Tuning a nanobody against a bacterial response regulator

The target is a response regulator from an Acidimicrobiia bacterium, possibly just one domain of it: MEAADQSLMNAAPLVLVIEDSPVVQHLLRATLTPMGVGLLFAGDGETGLELARAHVPEVITLDIGLPGINGWGVLAEVRSAPATAGIGVIVLTAHVQKSMEIAAVEGGADGFITKPFRPQDLRAEVGGLLDRRSVFAPIS

The starting binder is a nanobody of 115 residues: QVQLQESGGGLVQPGGSLRLSCAASGSISSLRSVGWYRQPPGKQREWVATIRRDGGTNYADSVKGRFAISRDNAKNTVYLQMNDLKPEDTAVYYCNALLGSRFSWGQGTQVTVSS

Backbone model:
């Protein structure tokens, strides 16, 4: 069973969290861990892009309010490169304005969640993206 | 836990080549990804290259075209071929592997590019 257990862990979807707040990172870890996904964390956009390029996660949760390269720049970079363009991106923001949701969609985001969020809402968005991605994945 | 051991570092002149090896204690075909990071003197660790389970490879812009990552699953070893080395490539090079959410890191091997 050890080889099957390793294969199952290795087959688990990978979610990359790009979030500068350690408190919010902790909340996201607690929210997402029950889903059985692999989790990587980046505290800034530059590190987040590095991890996205290196590991090509199935889903990114992206806080727009990042220091340095802002979250919109991260979204643009992810979409501009063929290797990362297919990653599912959920934008997180403290702003509830409709213009922010429109900007996320026009920037190529697949989902949009306002903070504070209910854990079940975030899990539903992530789960929905993982389900859509797995439907089109080749059987290996 | 996968244990990783790097080898192949050394002193080389600018324009030279080195091949780094990363030997794993277990099967690398079950790892999500295996890759290389480096820490230049006085700087933070930075990503260099990754090979994923599906065989796909990605490189940092600074090494693209000069470095090539490859693997031999039968030997549980990942290689980094480094060509056209420059002084700015001087660093301790670390192998790492991702299984699930856990990274495993090697101890590092020194690469020095100096005339």
């Amino acid at each position: 069973m050890e080889a099957a257990d390793q294969s199952l862990m290795n087959a688990a979807p990978l979610v990359l969290v790009i979030e500068d707040s350690p408190v919010v990172q902790h909340l996201l870890r607690a929210t997402l861990t029950p889903m059985g996904v692999g989790l990587l964390f980046a505290g800034d956009g530059e590190t987040g892009l590095e991890l996205a390029r290196a590991h090509v996660p199935e889903v990114i949760t992206l806080d727009i309010g990042l220091p340095g390269i802002n979250g919109w720049g991260v979204l643009a970079e992810v979409r501009s490169a063929p290797a990362t363009a297919g990653i599912g991106v959920i934008v997180l923001t403290a702003h509830v304005q409709k213009s922010m949701e429109i900007a996320a969609v026009e920037g190529g985001a697949d989902g949009f969640i306002t903070k504070p969020f209910r854990p079940q809402d975030l899990r539903a968005e992530v789960g929905g993206l993982l389900d859509r991605r797995s439907v089109f994945a080749p059987i290996s | 836990q996968v244990q990783l051991q790097e080898s192949g570092g050394g002193l080389v002149q600018p324009g030279g080549s080195l091949r780094l090896s990363c030997a794993a204690s277990g099967s690398i075909s079950s790892l999500r990804s295996v890759g290389w990071y480096r820490q230049p003197p006085g700087k933070q660790r930075e990503w260099v290259a990754t090979i994923r389970r599906d065989g796909g490879t990605n490189y940092a812009d600074s090494v693209k075209g000069r470095f090539a990552i490859s693997r031999d699953n039968a030997k549980n070893t990942v290689y980094l071929q480094m060509n056209d080395l420059k002084p700015e490539d001087t660093a301790v090079y670390y192998c790492n592997a991702l299984l699930g959410s856990r990274f495993s890191w090697g101890q590092g091997t020194q690469v020095t590019v100096s005339s």

Residues are numbered sequentially along each chain, not by an antibody numbering scheme. All structures here are computed, and the effect of each mutation is inferred from how a structure prediction rates the interface, with nothing measured.

The site takes in a helix near the target's N-terminus that carries Asn10, strand residues Leu14, Leu39 and Leu40, and a second helix running from Glu50 to His55, followed by Val56. The nanobody's CDR1 reaches Asn10, Leu14 and the region around His55. CDR2 and framework residue Trp47 lie along the second helix, with one CDR2 arginine reaching across to Asn10. In CDR3, Leu98 and Phe103 both rest against the target's Leu40 and His55.

Every mutation is in the binder. Each variant is built from and compared with the reference, the best design so far, which at first is the starting nanobody.

What happens when L31S, R53K and S101G change one residue in each CDR? The variant underperforms the reference in silico by a wide margin. In the reference, binder Leu31 grazes the target's Asn10, binder Arg53 lies against Asn10 and hydrogen-bonds to its backbone, and Ser101 bonds to the backbone of the target's Leu39. Lysine keeps arginine's charge but offers fewer hydrogen-bonding options, and glycine has no hydroxyl. Either loss could matter, but the variant cannot be placed reliably on the target, so its new contacts are unknown.

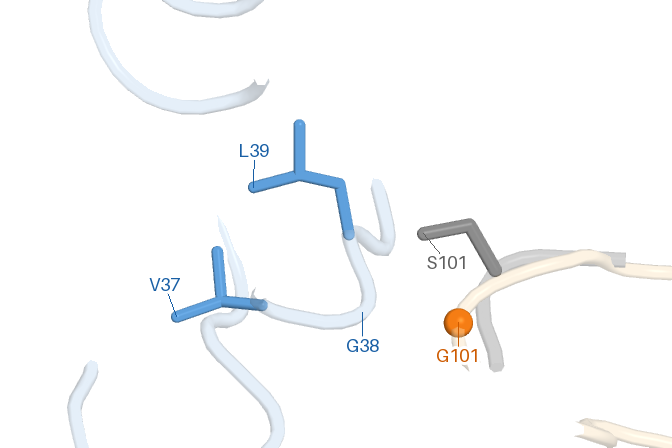
S101G beside the target's Val37, Gly38 and Leu39, with the old side chain gray, the new one orange and target residues blue. The close-ups each come from a single predicted structure, whose polar contacts are dashed; the description keeps to bonds found in a majority of the models.

How does the nanobody fare with S30N in CDR1 and S101Y in CDR3? In silico it underperforms badly. Binder Ser30 bonds to the target's Asn10 through its backbone, which asparagine could in principle also do. Tyrosine is much larger than Ser101 and may not fit so close to the backbone of the target's Leu39. That is only an inference, since two residues change and no dependable binding mode emerges.

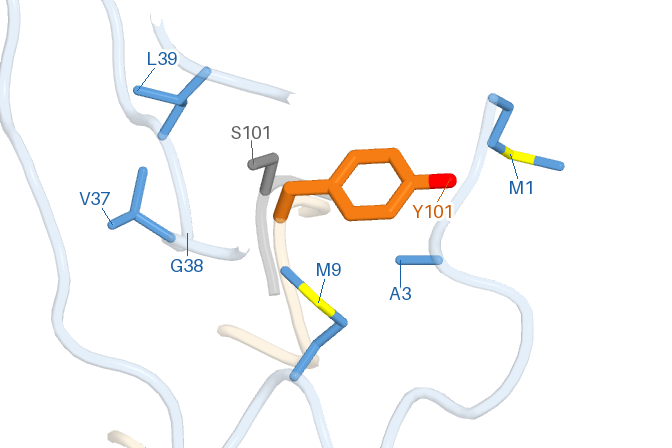
S101Y with nearby target residues, including Met9, Val37, Gly38 and Leu39.

What comes of combining R32Y in CDR1 with G100F and F103E in CDR3? This variant also underperforms heavily in silico. In the reference, binder Arg32 touches the target's Leu14, bonds to the Val56 backbone and forms a salt bridge with Glu58, which tyrosine cannot reproduce. Glutamate puts a charge where Phe103 covers the target's Leu40 and His55. Binder Gly100, which only skims Met9, Leu14 and Gly38, gains a large ring. The variant's placement is uncertain, and no single mutation can be blamed.

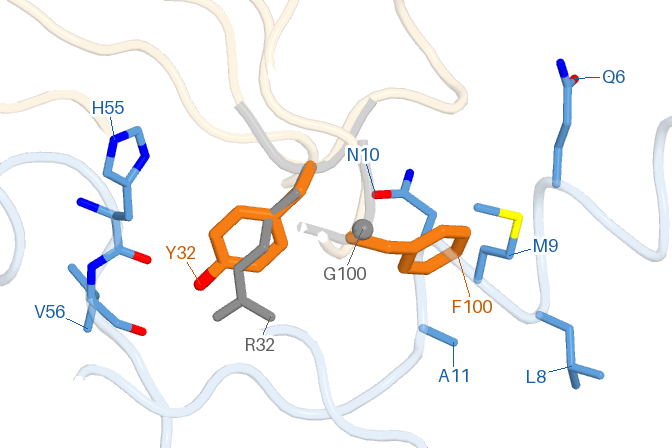
R32Y and G100F, with the variant laid onto the earlier design's pose, near target residues including Met9, Asn10, His55 and Val56.

What does S29D do alone in CDR1? It underperforms the reference in silico. Binder Ser29 has no consistent contact with the target, yet with aspartate there the complex is no longer predicted with confidence. The contacts do not explain this, though the new charge might affect the shape of the loop.

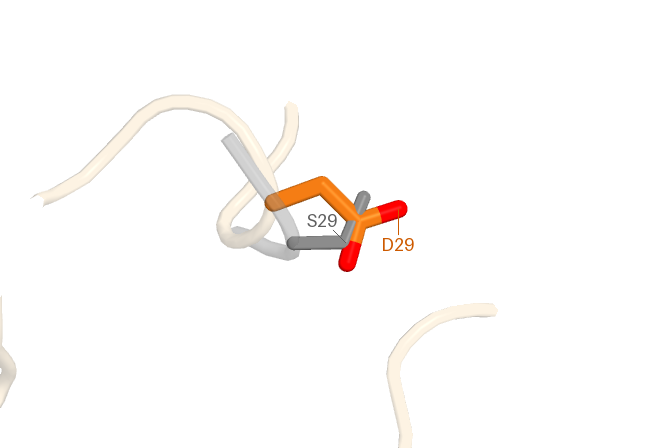
S29D, with no target residue close enough to be drawn.

And the neighboring CDR1 mutations L31S and R32Y together? The pair underperforms in silico by a long way. It gives up both the light touch of binder Leu31 on the target's Asn10 and the salt bridge of binder Arg32, and no trustworthy arrangement takes their place. Both mutations have appeared in other poor variants, but neither has been tested alone.

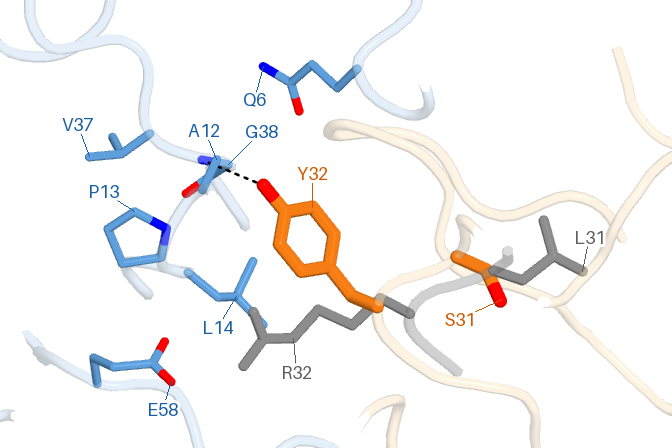
R32Y and L31S near target residues including Ala12, Pro13, Leu14 and Glu58.

What about L31Y and R32K in CDR1, along with S101R in CDR3? The variant strongly underperforms in silico. Lysine preserves the positive charge at binder position 32, but not the flat guanidinium group that can serve the target's Val56 backbone and Glu58 at once. Positions 31 and 101 meanwhile grow bulkier, beside the target's Asn10 and Leu39 respectively. Without a reliable model of the complex, these possible costs cannot be separated.

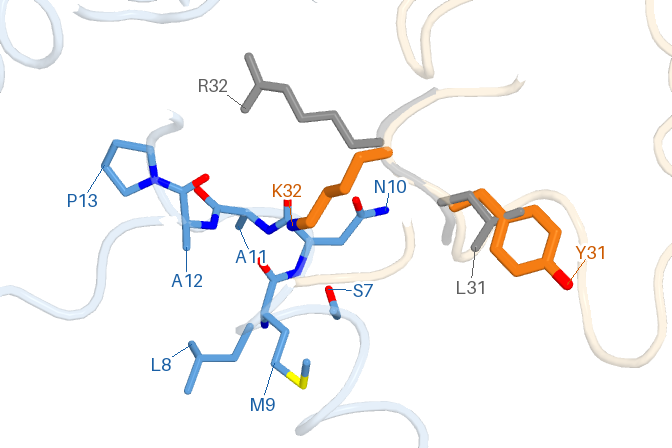
R32K and L31Y, with the variant laid onto the earlier design's pose, beside the target's Ser7 to Pro13.

How do L31Q in CDR1 and N58E in CDR2 compare with the reference? Together they underperform by a large margin in silico. Binder Asn58 lies against the target's Arg53 and hydrogen-bonds to its backbone. Glutamate might seem a natural partner for an arginine, but it cannot donate a hydrogen bond to a backbone carbonyl as asparagine can. Replacing Leu31, which brushes the target's Asn10, may contribute too. The prediction settles on no convincing complex, and the starting nanobody remains the reference.

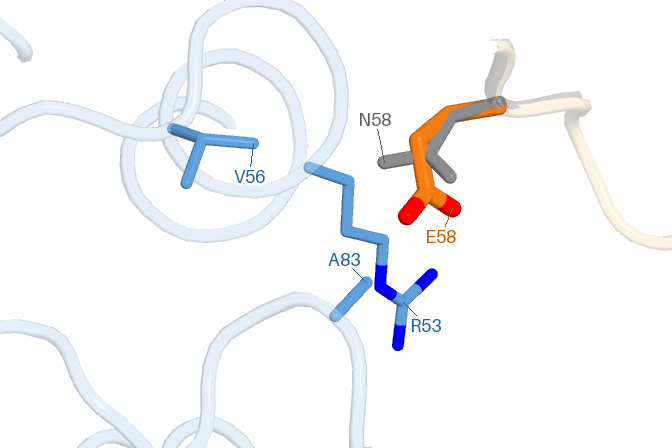
N58E, with the variant laid onto the earlier design's pose, near the target's Arg53, Val56 and Ala83.

What follows from V34I in CDR1 and L99E in CDR3? This variant outperforms the reference in silico and replaces it, so both mutations carry forward. Binder position 34 makes no lasting target contact with either side chain. Where Leu99 leans on the target's Asn10, Glu99 meets Gln6, and the backbone of binder Gly100 gains a hydrogen bond to Asn10. A polar residue plausibly suits this polar face of the helix better than leucine, though this pair alone cannot establish that.

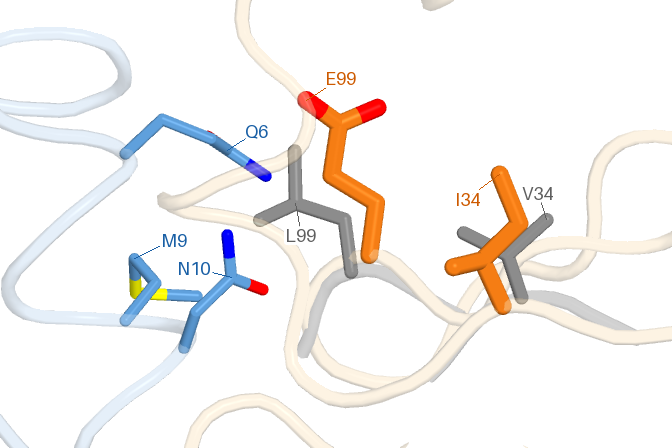
L99E and V34I, shown with the target's Gln6, Met9 and Asn10.

What is the effect of G100F by itself in CDR3? In silico it outperforms the reference, and Phe100 is kept. The backbone bond to the target's Asn10 survives, while the new ring settles against Met9, Ala12, Gly36, Val37 and Gly38. These nonpolar and small residues offer a surface that a ring can cover and glycine cannot, which probably explains the gain. Binder Arg32 also adds a bond to the target's His55 backbone, while Glu99 loses its hold on Gln6. The earlier poor variant containing G100F was evidently no verdict on this mutation.

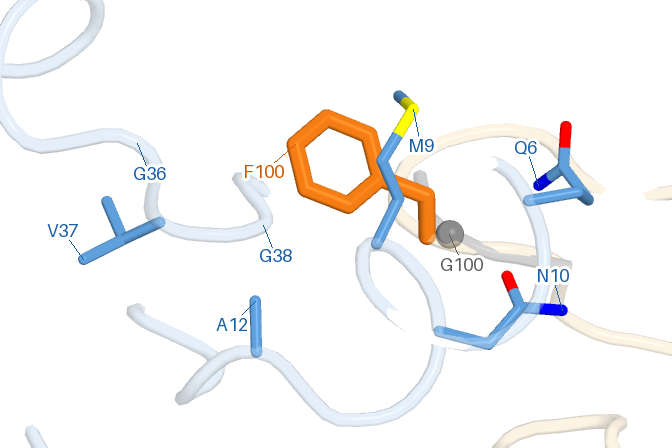
G100F among the target's Gln6, Met9, Asn10, Ala12, Gly36, Val37 and Gly38.

Where do Y59E in CDR2 and L98F and F103Y in CDR3 lead? The combination underperforms in silico and is dropped. Binder Phe98 keeps the contacts with the target's Leu40 and His55 and adds Leu14, and Tyr103 keeps its own while adding a hydrogen bond to His55. However, the backbone bond from binder position 59 to the target's Arg53 disappears, as does the one from Phe100 to Asn10. Those losses may outweigh the additions, so new contacts around one residue need not improve the whole interface.

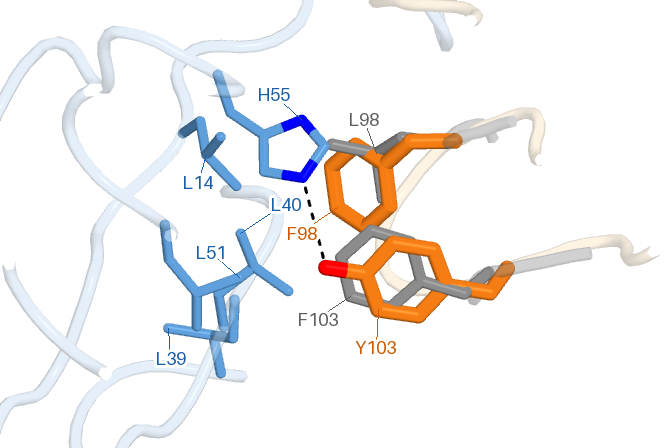
L98F and F103Y with the target's Leu14, Leu39, Leu40, Leu51 and His55.

What if S30I, D54N and R102E are made together, one in each CDR? The result outperforms the reference in silico, and all three carry forward. Binder Ile30 retains the backbone bond to the target's Asn10 and lays its branched side chain against Gln6 and Ser7. Positions 54 and 102 have no regular target contact before or after. Binder Arg32 gives up its bonds to the His55 and Val56 backbones, and binder Arg53 leaves the target's Ala11. The extra packing of Ile30 is the most visible explanation, although the two charge changes could also contribute.

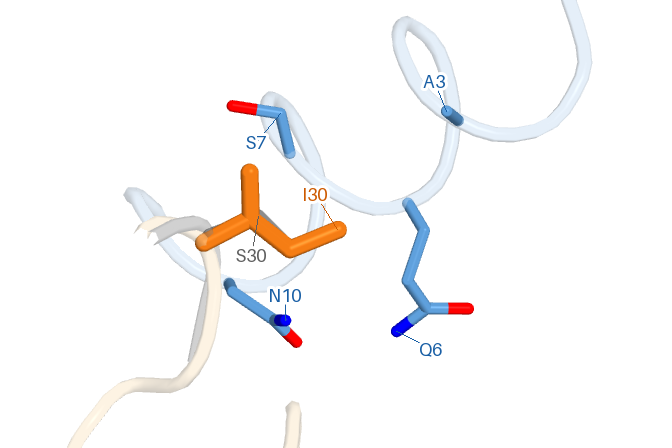
S30I beside the target's Ala3, Gln6, Ser7 and Asn10.

What happens if F100G now restores glycine in CDR3? The variant performs about the same in silico, so the reference stays, with Phe100. The ring's contacts vanish and binder Ile30 loses touch with the target's Gln6, but Gly100 still bonds to Asn10 through its backbone, and binder Arg32 gains a bond to the Met9 backbone. The ring's value seems to depend on the surrounding sequence: it helped earlier but is dispensable here.

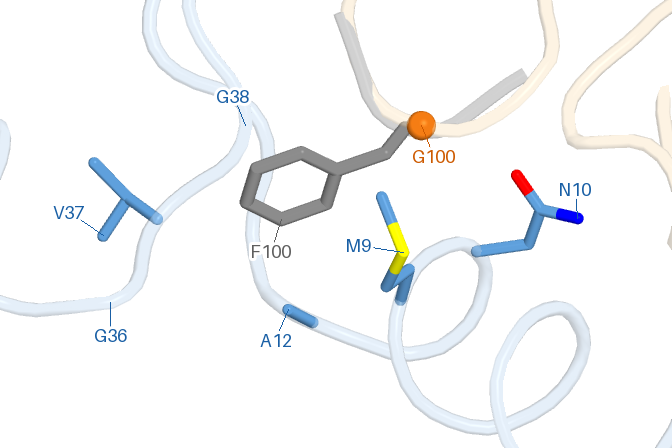
F100G with the target's Met9, Asn10, Ala12, Gly36, Val37 and Gly38.

And if F100G is paired with E99L? This double reversion underperforms the reference in silico. Both glutamate and leucine at binder position 99 only graze the target's Gln6 and Asn10, but Gly100 now lacks the backbone bond to Asn10. Binder Ile30 also comes away from Gln6 and Ser7, and binder Arg53 loses its bond to the Ser7 backbone. Since F100G alone is neutral, the decline points to E99L, at least when glycine follows it. Glu99 may help indirectly, by keeping its neighbors seated on the helix.

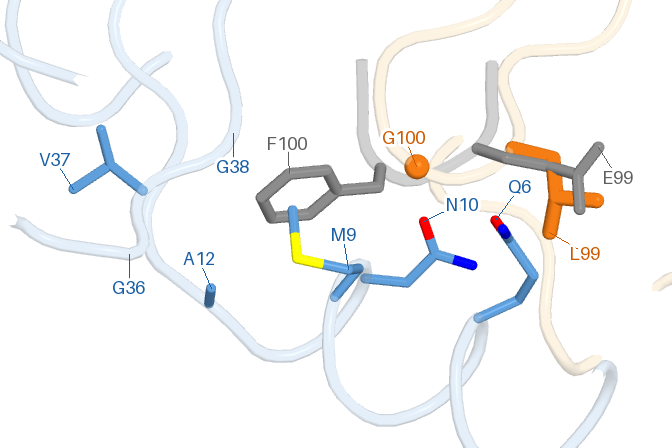
F100G and E99L near the target's Gln6, Met9, Asn10, Ala12 and Gly36 to Gly38.

How does the design respond to I30P in CDR1 and S101Y in CDR3? It underperforms severely in silico. Proline has no backbone NH and restricts the loop's shape, which could disturb the bond from position 30 to the target's Asn10 and the packing against Gln6 and Ser7. Tyrosine again displaces the small serine that bonds to the target's Leu39. No credible complex is predicted, so either or both may be responsible.

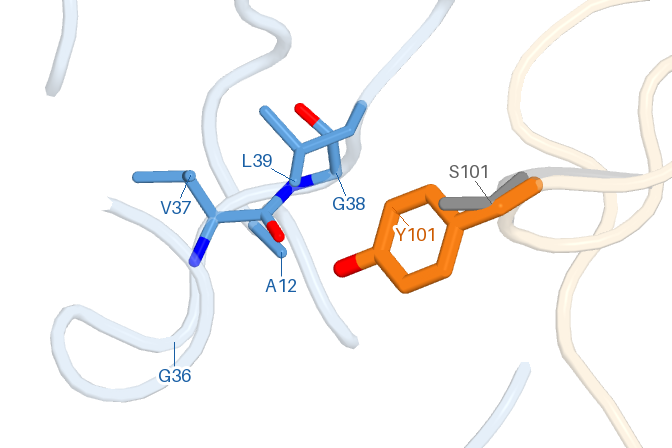
S101Y alongside the target's Ala12 and Gly36 to Leu39.

What do R52F in CDR2 and F100Y in CDR3 bring? The variant underperforms in silico. Binder Phe52 keeps arginine's contacts with the target's His55 and Val56 and adds Ala54. Tyr100 covers much the same patch as phenylalanine and bonds to the Gly36 and Val37 backbones, but the bond to Asn10 is gone. Binder Arg32, Tyr37 and Thr50 gain bonds to the target's Val56, His55 and Ala54 respectively, while Arg32 lets go of Ala12 and binder Arg53 of Ser7. The grip appears to shift toward the second helix at the expense of the first, which may account for the decline.

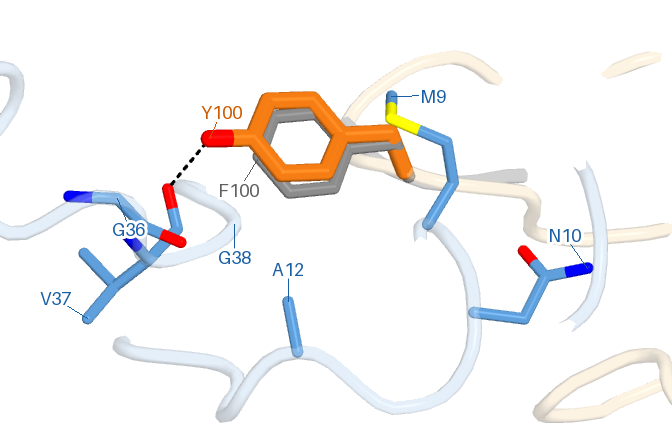
F100Y with the target's Met9, Asn10, Ala12, Gly36, Val37 and Gly38.

What results from making I30S, E99L and F100G together? In silico the variant underperforms the reference by a wide margin. Binder Ser30 and Leu99 make no persistent contact, Gly100 merely skims the target's Leu14 and Gly38, and binder Arg53 loses its bonds to Ser7. The drop is larger than with E99L and F100G alone, which supports a role for Ile30 in holding the N-terminal helix, at least in this background.

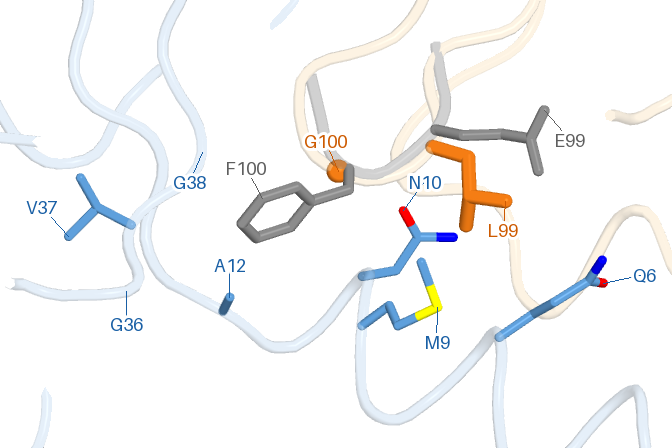
F100G and E99L, shown with the target's Gln6, Met9, Asn10, Ala12 and Gly36 to Gly38.

The best design overall carries S30I, V34I, D54N, L99E, G100F and R102E. It far outperforms the starting nanobody in silico, and its interface is predicted with confidence.

Its sequence is: QVQLQESGGGLVQPGGSLRLSCAASGSISILRSIGWYRQPPGKQREWVATIRRNGGTNYADSVKGRFAISRDNAKNTVYLQMNDLKPEDTAVYYCNALEFSEFSWGQGTQVTVSS

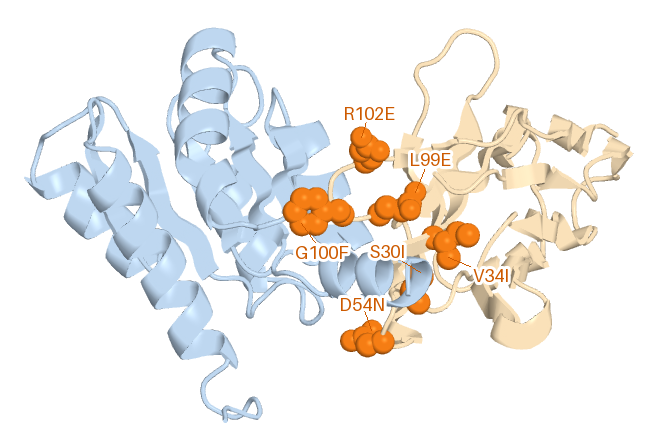
The whole final complex, with the target pale blue, the binder pale orange and the side chains that differ from the start as orange spheres.

The predictions favor a binder that holds the target's N-terminal helix while staying in place on the second one. On the first, they favor backbone hydrogen bonds to Asn10 from binder positions 30 and 100, a branched hydrophobic side chain at 30 against Gln6 and Ser7, and glutamate over leucine at 99. Phenylalanine at 100 covers the target's Met9, Ala12 and Gly36 to Gly38, though glycine does about as well once the other mutations are present. Binder Arg32 and Arg53 supply further hydrogen bonds to this region.

Across the rest of the site, the best design keeps hydrophobic Leu98 and Phe103 against the target's Leu40 and His55, and small, polar Ser33 and Ser101 bonded to His55 and Leu39. Its Trp47, Thr50, Arg52 and Asn58 line the stretch from the target's Glu50 to Val56. These are supported by their modelled contacts rather than by individual tests.

The predictions disfavor aspartate at binder position 29, and variants that add bulk near His55 while losing bonds to the N-terminal helix. Every variant that replaces binder Leu31, Arg32 or Ser101 also fares far worse, but always with other mutations present, so these are positions to treat with caution rather than proven requirements.